# Designing a minibinder against a molybdopterin synthase sulfur carrier subunit

The starting design is an 87-residue minibinder that sets a β-sheet and several loops against its target, the molybdopterin synthase sulfur carrier subunit from Alteromonas.

Target sequence: MMKVKLFAQIREVTGTESLEMAVPDDATIEGVRQALMAKGPQWQQALSANVLCACNQTLCDGTMVVSEQDEVAFFPPVTGG

Starting design: SLSGIKVDVYDAYTLNLVDYGTLDENGEFVFSSDEYKDYLFYFTKEDGEQIGIAVFDKDDGKASLYPSDKKEKFKLKIILNKILKLQ

Here is the predicted structure of the unmutated complex.
Amino acid sequence: MMKVKLFAQIREVTGTESLEMAVPDDATIEGVRQALMAKGPQWQQALSANVLCACNQTLCDGTMVVSEQDEVAFFPPVTGG
Amino acid sequence: SLSGIKVDVYDAYTLNLVDYGTLDENGEFVFSSDEYKDYLFYFTKEDGEQIGIAVFDKDDGKASLYPSDKKEKFKLKIILNKILKLQ
């Protein structure tokens, strides 16, 4: 299982601060984002913009590979999106 | 050198900008507030490249740092004044 943390407006819109999930078939940050967006319309709303991402407390982009026990974080874009 | 890195500070709930400035030569930014709430700190280069985010959680009293490069050592000093209760 990997862990996902959601901050600020993403946390407020989804009602979720953190969750555990299986590593998706597409084992990247983008694969995680897509899997979360499939959970429902609030998730799609919160994560469809150009959100910022981190893996294990380091900022990264959507191509970063993820594994079991990784921690992924999403942050709202501040320049719009 | 972290000098000249832009810092923008947002209310974590509303995403309103509440403060801004730059890191000094020691890579430090000082933020003061009378409000006990969560804050986001976005660190960018002059060209707009995002190089770090800090999340201040009022319940922990600490900021968690998410740098783009683990060698970057941002220093964030946060001073939250207590709000005096009823006189």
């Amino acid at each position: 299982m990997m862990k996902v943390k959601l901050f600020a407006q993403i946390r407020e819109v989804t009602g979720t601060e953190s969750l555990e999930m299986a590593v998706p078939d597409d084992a990247t940050i983008e694969g995680v984002r897509q899997a979360l967006m499939a959970k429902g319309p609030q998730w799609q709303q919160a994560l469809s913009a150009n959100v910022l991402c981190a893996c294990n407390q380091t900022l990264c982009d959507g191509t970063m590979v993820v594994s079991e026990q990784d921690e992924v974080a999403f942050f709202p874009p501040v320049t719009g999106g | 050198s972290l000098s000249g890195i832009k810092v923008d500070v947002y209310d974590a709930y509303t995403l309103n900008l509440v403060d801004y400035g730059t890191l000094d030569e020691n890579g430090e930014f000082v933020f003061s507030s009378d409000e006990y709430k969560d804050y986001l700190f976005y660190f960018t280069k002059e060209d707009g490249e995002q190089i770090g985010i800090a999340v201040f959680d009022k319940d922990d009293g600490k900021a968690s740092l998410y740098p783009s490069d683990k060698k970057e050592k941002f220093k964030l000093k946060i001073i939250l004044n207590k709000i005096l209760k009823l006189q």

The binder's strands present Leu40, Tyr42, Ile53, Val55 and Tyr66 to a largely hydrophobic stretch of the target that includes Phe7, Leu52, Leu59, Phe75 and Pro76. Binder Tyr42 hydrogen-bonds to the backbone of target Pro76, and binder Pro67 makes a backbone-to-backbone hydrogen bond with target Leu59. To one side, the binder loop holding Ala12, Tyr13 and Leu15 meets target Ala8, Gln9 and Glu12, and binder Asp38 forms a salt bridge with target Arg11.

All structures and outcomes here are computed, from an assessment of each predicted interface, and none is measured. Each step mutates the binder and is compared with the parent sequence, the best design up to that point.

Step 1. Y13K + L15M is predicted to strengthen binding. Lys13 lies against target Glu12 as the tyrosine did, and Met15 takes over the leucine's contacts with target Gln9 and Pro76. Since the partners are unchanged, the contacts alone do not explain the gain. A positive charge may suit the neighborhood of Glu12, or flexible methionine may fit more comfortably, but the two effects cannot be separated. Both mutations enter the parent sequence.

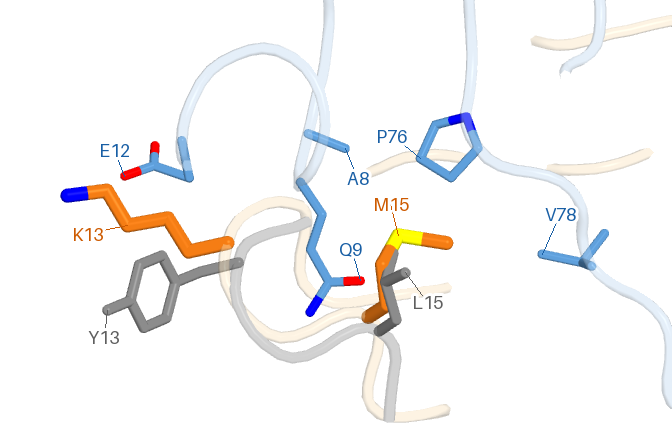
Y13K + L15M near target Ala8, Gln9, Glu12 and Pro76, with old side chains in gray, new ones in orange and target residues in blue. These views use one predicted model apiece and draw its polar contacts as dashes; the text counts only contacts that most of the models share.

Step 2. V55A comes out ahead in the prediction. On its strand, the valine touches target Phe7 and Phe75, whereas alanine reaches only Phe7. A gain despite a lost contact suggests that the branched valine crowds these rings, and that a lone methyl group lets the surrounding sheet settle better. Ala55 is carried forward along with Lys13 and Met15.

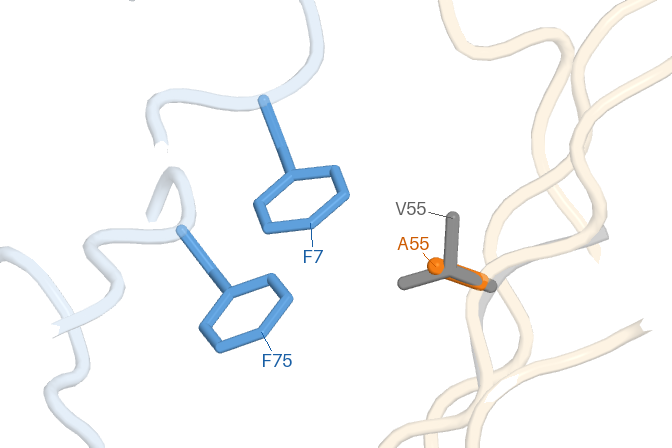
V55A beside target Phe7 and Phe75.

Step 3. Q50I + L84K leaves predicted binding about the same. Isoleucine at loop position 50 rests on target Leu52 just as glutamine does, and position 84 makes no lasting contact with either side chain. Binder Asp57 also comes near target Glu17, a pairing of like charges. The added hydrophobicity next to Leu52 brings no net benefit in this combination, and the parent sequence stands.

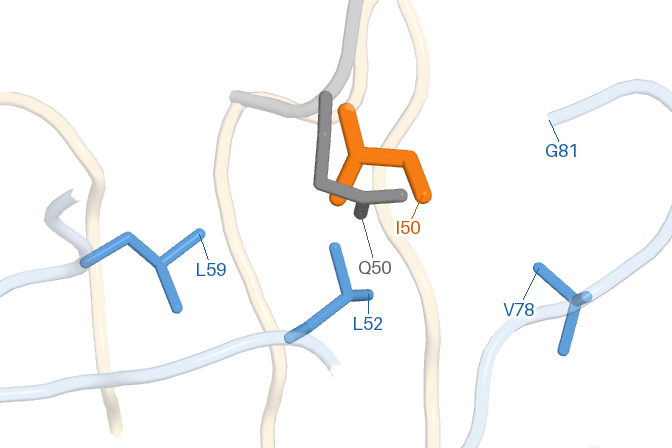
Q50I with target Leu52, Leu59, Val78 and Gly81.

Step 4. A55Q + Y66W is strongly disfavored by the calculation, which cannot place the binder on the target with confidence. In the parent sequence, Ala55 and Tyr66 sit on neighboring strands and both touch target Phe7. Enlarging both could overfill that space, with glutamine also bringing a polar group to an aromatic surface. Without a reliable structure this is conjecture, and neither mutation is kept.

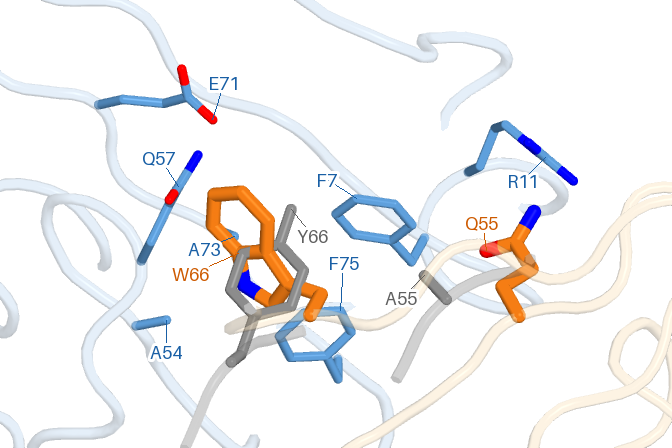
A55Q + Y66W with target residues including Phe7, Ala54, Gln57 and Phe75.

Step 5. L40Y + I53V is predicted to bind far more weakly. Tyr40 gives up the leucine's contact with target Phe7, reaches Phe75 and Val78, and hydrogen-bonds to the backbone of Pro76, while binder Tyr42 loses its own bond to that residue. The shorter Val53 keeps target Phe75 but lets go of Leu52 and Leu59. Either the displaced hydrogen bond or the thinner hydrophobic packing could be costly, and the pair is dropped.

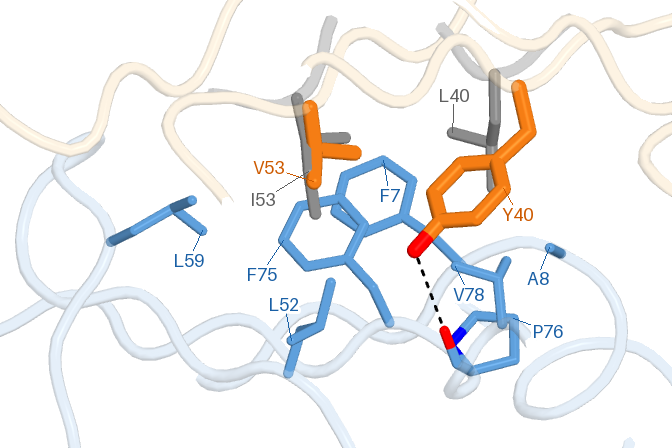
L40Y + I53V among target Phe7, Leu52, Leu59, Phe75, Pro76 and Val78.

Step 6. L65T makes no appreciable difference to the prediction. Leucine and threonine alike only graze target Gln57. Adjacent side chains on a β-strand point in opposite directions, so with Tyr66 facing the target, position 65 probably faces mostly away. The parent sequence keeps its leucine.

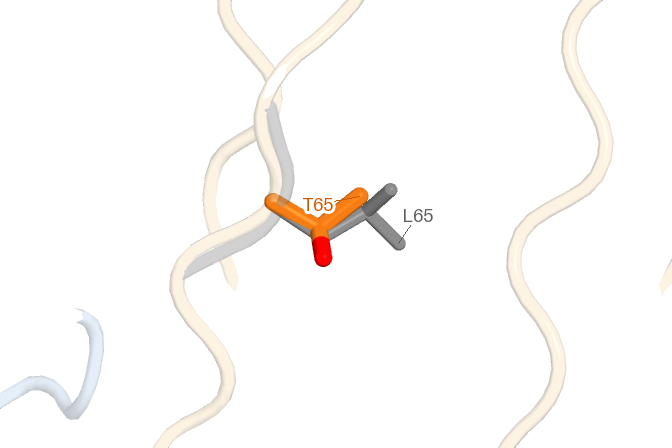
L65T, with no target residue close enough to be drawn.

Step 7. Y66L is predicted to diminish binding sharply. The tyrosine spans target Phe7, Ala54, Gln57, Leu59, Ala73 and Phe75, and of these leucine retains only Gln57 and Phe75. Hydrophobic character alone is evidently insufficient. The site seems to need the reach and flat face of the tyrosine ring, so Tyr66 stays.

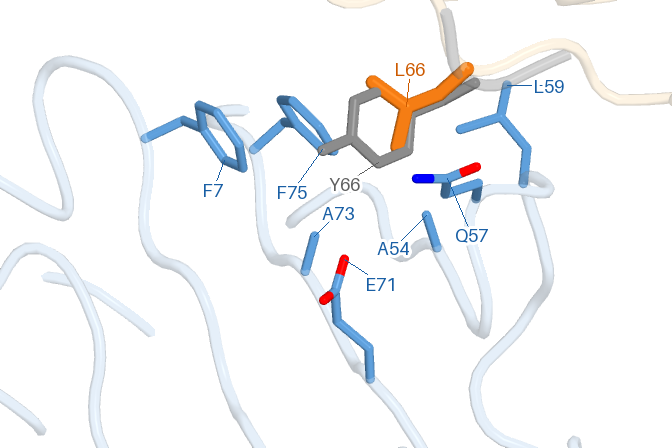
Y66L with target Phe7, Ala54, Gln57, Leu59, Ala73 and Phe75.

Step 8. D38Y + K70N comes out far behind in the prediction. Tyr38 still lies against target Arg11, but a neutral ring cannot reproduce the aspartate's salt bridge. In another loop, Asn70 only brushes target Thr58, where lysine makes firmer contact, and binder Ser68 leaves target Leu59. A few new contacts elsewhere do not compensate. The lost charge pair is a plausible cause, though Asn70 may share the responsibility, and both mutations are discarded.

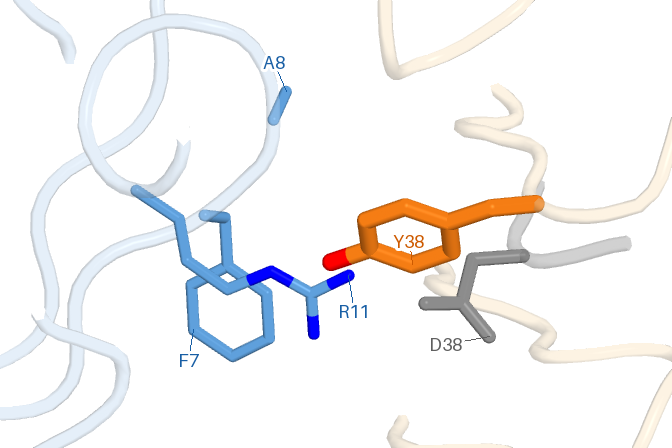
D38Y beside target Phe7, Ala8 and Arg11.

Step 9. A55L is predicted to weaken binding greatly. Leucine keeps target Phe7 and regains the Phe75 contact that valine had, but binder Tyr66 and Ser68 both lose target Leu59, and binder Met15 loses target Ala8. The larger side chain appears to act as a wedge, gaining a local contact at its neighbors' expense. This agrees with the preference for alanine over valine in step 2, and Ala55 remains.

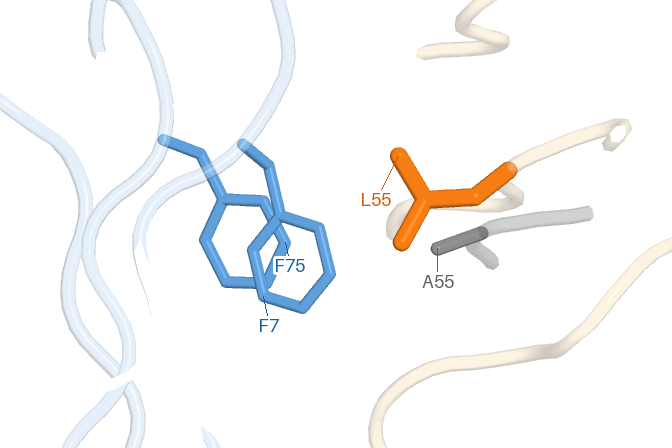
A55L next to target Phe7 and Phe75.

Step 10. The calculation heavily disfavors M15L + D38V. Back at position 15, leucine touches target Gln9 and Pro76 and exchanges the methionine's current contact with Ala8 for one with Val78. Valine at position 38 abandons the salt bridge to target Arg11 and finds no other partner. As in step 8, removing Asp38 accompanies a large predicted loss, but again a second mutation clouds the attribution. The parent sequence is unchanged.

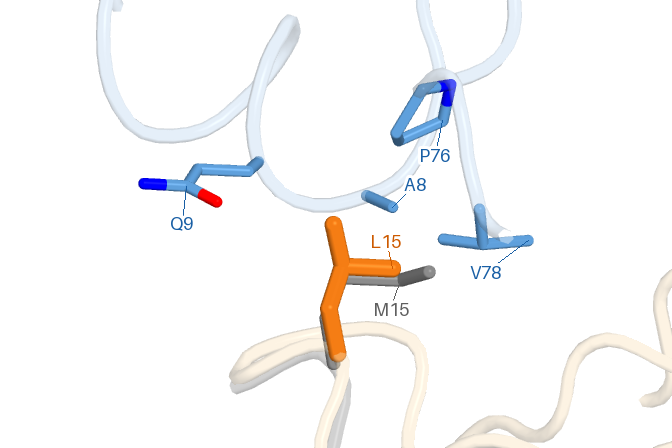
M15L with target Ala8, Gln9, Pro76 and Val78.

Step 11. With A12I + L65P, the design is predicted to bind much more weakly. Ile12 meets target Ala8 as alanine does, and Pro65 stays on the fringe of target Gln57. Elsewhere, binder Ser68 loses target Leu59 and binder Leu40 gains target Phe75. These small shifts explain little. Isoleucine may crowd its loop, or proline, which lacks a backbone NH, may disturb the strand carrying Tyr66. Neither is adopted.

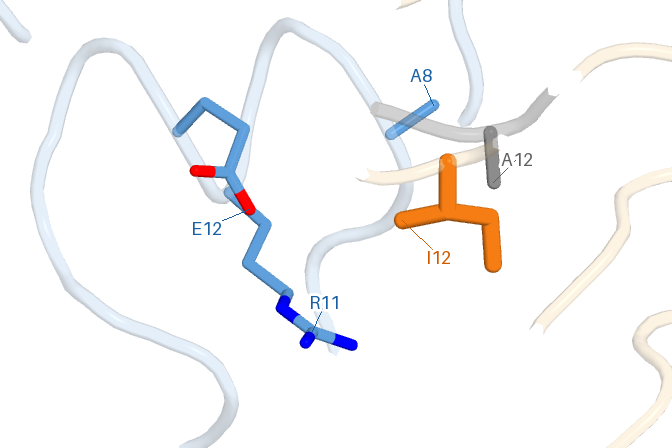
A12I near target Ala8, Arg11 and Glu12.

Step 12. D38F + Y66L falls far behind in the prediction, and no trustworthy arrangement of the complex emerges. The pair removes both the charge that meets target Arg11 and the ring that spans the patch around target Phe7 and Phe75. Y66L alone already causes a large predicted loss in step 7, so this result says little about Phe38. The parent sequence carries on.

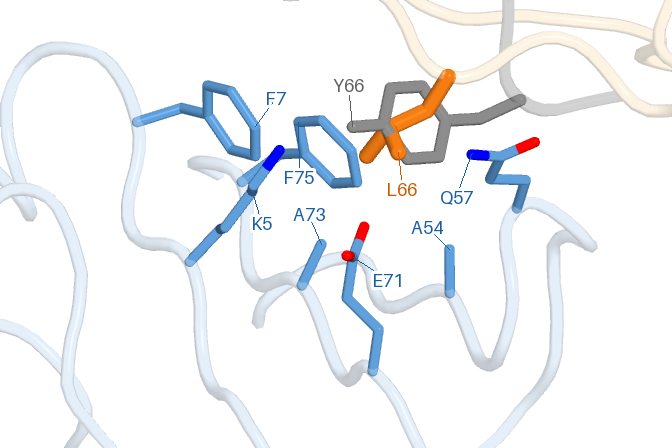
Y66L with target residues including Phe7, Ala54, Gln57, Ala73 and Phe75.

Step 13. Predicted binding holds steady with L65M. Methionine makes the same glancing contact with target Gln57 as leucine. Together with the threonine in step 6, this suggests that side-chain shape and polarity here matter little to the interface. With nothing gained, Leu65 is retained.

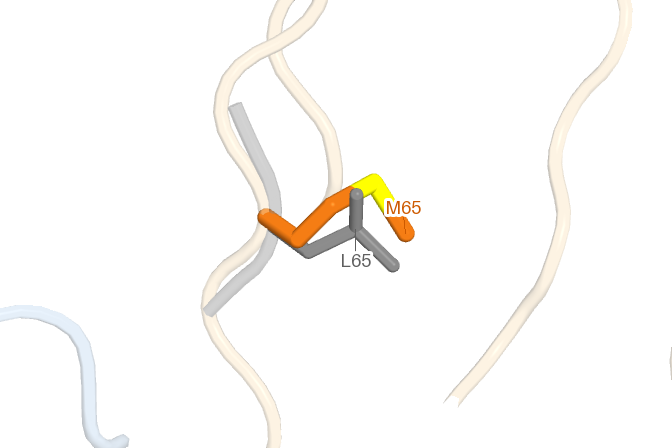
L65M, with no target residue near enough to appear.

Step 14. Y42M is predicted to weaken binding. Methionine preserves the contact with target Val78 but loses both Leu52 and the hydrogen bond to the backbone of Pro76. Binder Ile53 also slips off target Leu52, and binder Tyr66 off target Leu59. The loop at binder positions 12 and 13 gains hydrogen bonds to target Gln9, while binder Asp38 approaches the like-charged target Glu12. Tyrosine probably serves better because it combines a packing surface with a hydroxyl that fixes its position, and it is kept.

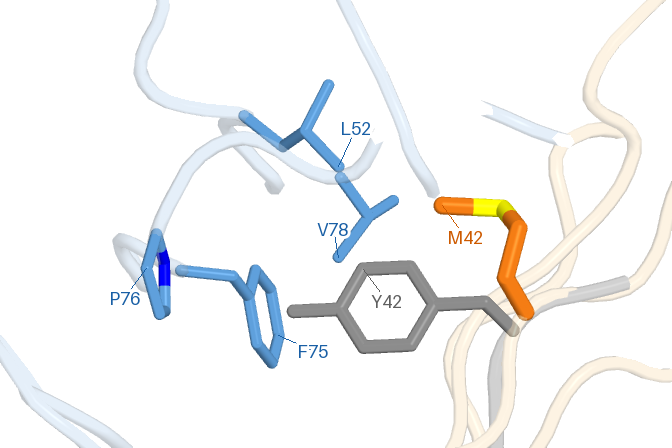
Y42M among target Leu52, Phe75, Pro76 and Val78.

Step 15. Y66K is predicted to diminish binding severely. Lysine holds none of the tyrosine's contacts, and the binder moves to a different position on the target. Binder Pro67 loses its backbone hydrogen bond with target Leu59, and the contacts of binder Ser68 and Ala12 with target Leu59 and Ala8 also disappear. A flexible, charged side chain is likely a poor match for this mostly nonpolar patch, so the mutation is set aside.

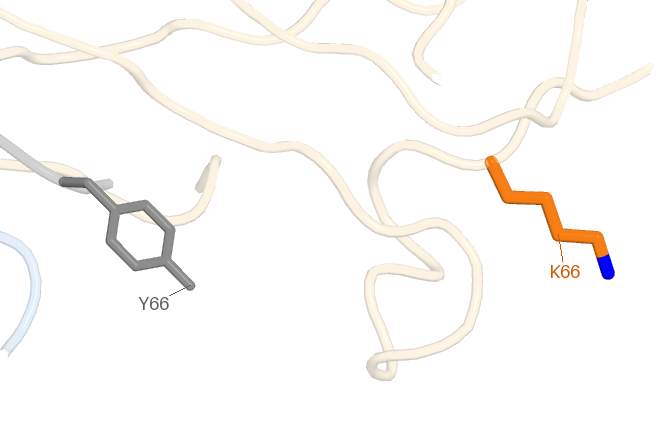
Y66K, with the old binder overlaid on the new pose and no target residue close enough to be drawn.

Step 16. L40Y + L65T comes out well behind in the prediction, by a large margin. Tyr40 now touches target Phe7, Ala8 and Phe75 and hydrogen-bonds to the backbone of Ala8, but leaves Pro76. Binder Ala12, Ile53 and Ser68 lose target Ala8, Leu52 and Leu59, respectively. Thr65 still just skims target Gln57 and is neutral alone in step 6, which points to Tyr40. Here and in step 5, the ring seems too large to fit without displacing other contacts. Neither mutation goes forward.

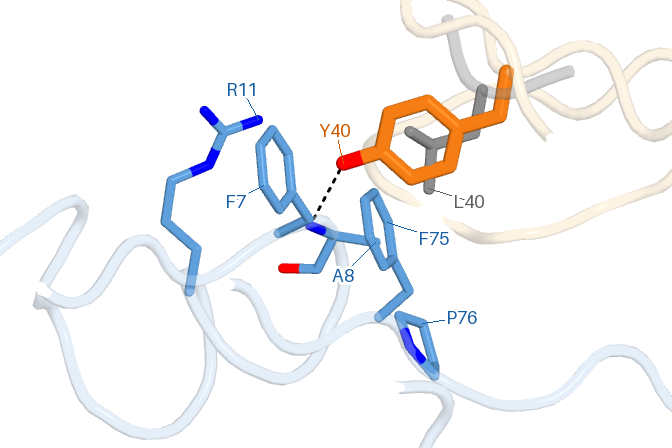
L40Y with target Phe7, Ala8, Arg11, Phe75 and Pro76.

Step 17. A12I on its own is strongly disfavored by the calculation. The contact with target Ala8 persists, but the neighboring binder Lys13 loses target Glu12. That is a small visible change for so large an effect, though it would fit a bulky, branched side chain pushing on a closely seated loop. This mutation could therefore account for step 11 without the proline. Ala12 stays in the parent sequence.

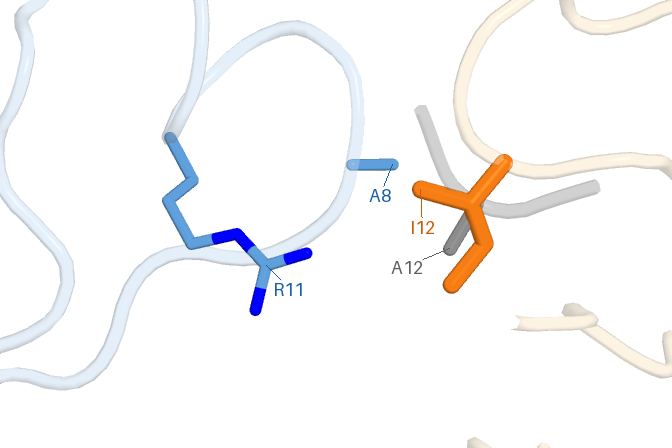
A12I beside target Ala8 and Arg11.

Step 18. Y66A is predicted to bind far more weakly. Alanine touches only target Gln57, giving up Phe7, Ala54, Leu59, Ala73 and Phe75. The same trimming that helps at position 55 removes what appears to be an anchor at position 66. Like leucine and lysine, alanine cannot cover this surface, and the tyrosine is retained.

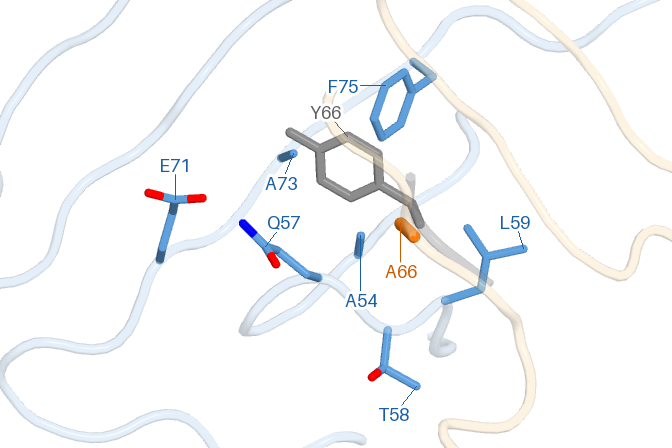
Y66A with target residues including Ala54, Gln57, Leu59, Ala73 and Phe75.

Step 19. K6L + K70F brings a large predicted weakening of binding. Lys6 makes only marginal contact with target Gly80 and Gly81, and Lys70 rests against target Thr58, but neither replacement engages the target consistently. Binder Tyr66 loses target Leu59, and binder Pro67 trades its backbone hydrogen bond with that residue for simple contact. Loosening around Leu59 may explain the result, but it cannot be assigned to either mutation, and both lysines are kept.

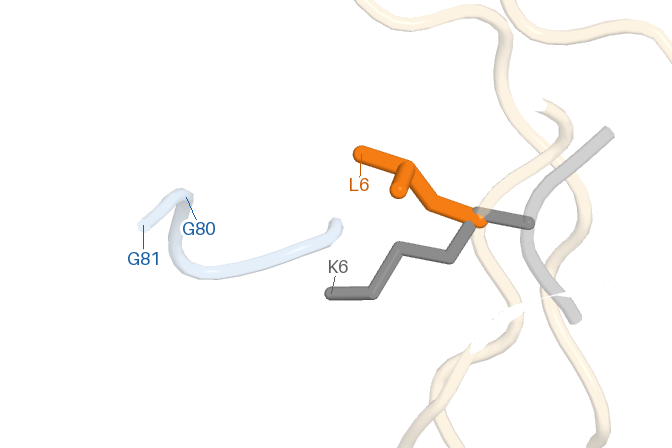
K6L near target Gly80 and Gly81.

The best design overall is the parent sequence established in step 2, carrying Y13K + L15M + V55A. It is predicted to bind more tightly than the starting design, and its interface is modeled with confidence.

Final design: SLSGIKVDVYDAKTMNLVDYGTLDENGEFVFSSDEYKDYLFYFTKEDGEQIGIAAFDKDDGKASLYPSDKKEKFKLKIILNKILKLQ

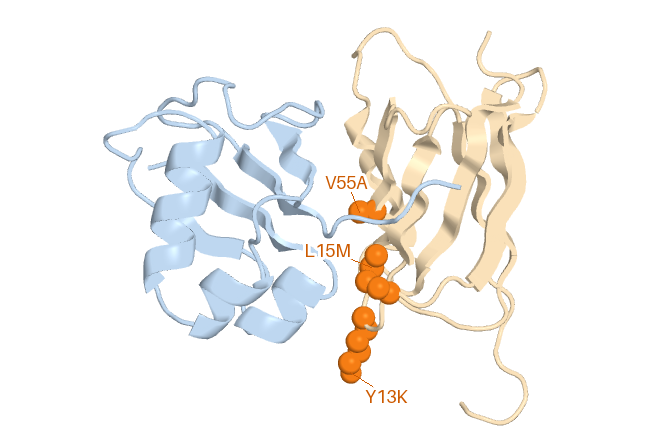
The whole final complex, with the target in pale blue, the binder in pale orange and the side chains that differ from the start as orange spheres.

For this target, the predictions favor a broad aromatic side chain on the patch formed by Phe7, Leu59 and Phe75. Binder Tyr66 fills that role, and smaller or charged replacements fare much worse. A second tyrosine, at binder position 42, joins packing against target Leu52 and Val78 with a hydrogen bond to the backbone of Pro76. Around these, the calculation prefers a close fit to added bulk, with alanine at binder position 55 beside target Phe7, alanine at 12 beside target Ala8, and leucine over tyrosine at 40.

At the edges, the predictions favor keeping binder Asp38 opposite target Arg11, Lys13 by target Glu12, Met15 by target Gln9 and Pro76, Ile53 on target Leu52 and Leu59, and Lys70 by target Thr58, although each of these is tested only alongside another mutation. Binder position 65 tolerates threonine or methionine without predicted gain. The changes to avoid are those that remove either of the two key tyrosines, crowd the small positions, or gain a local contact while pulling the binder away from target Leu59.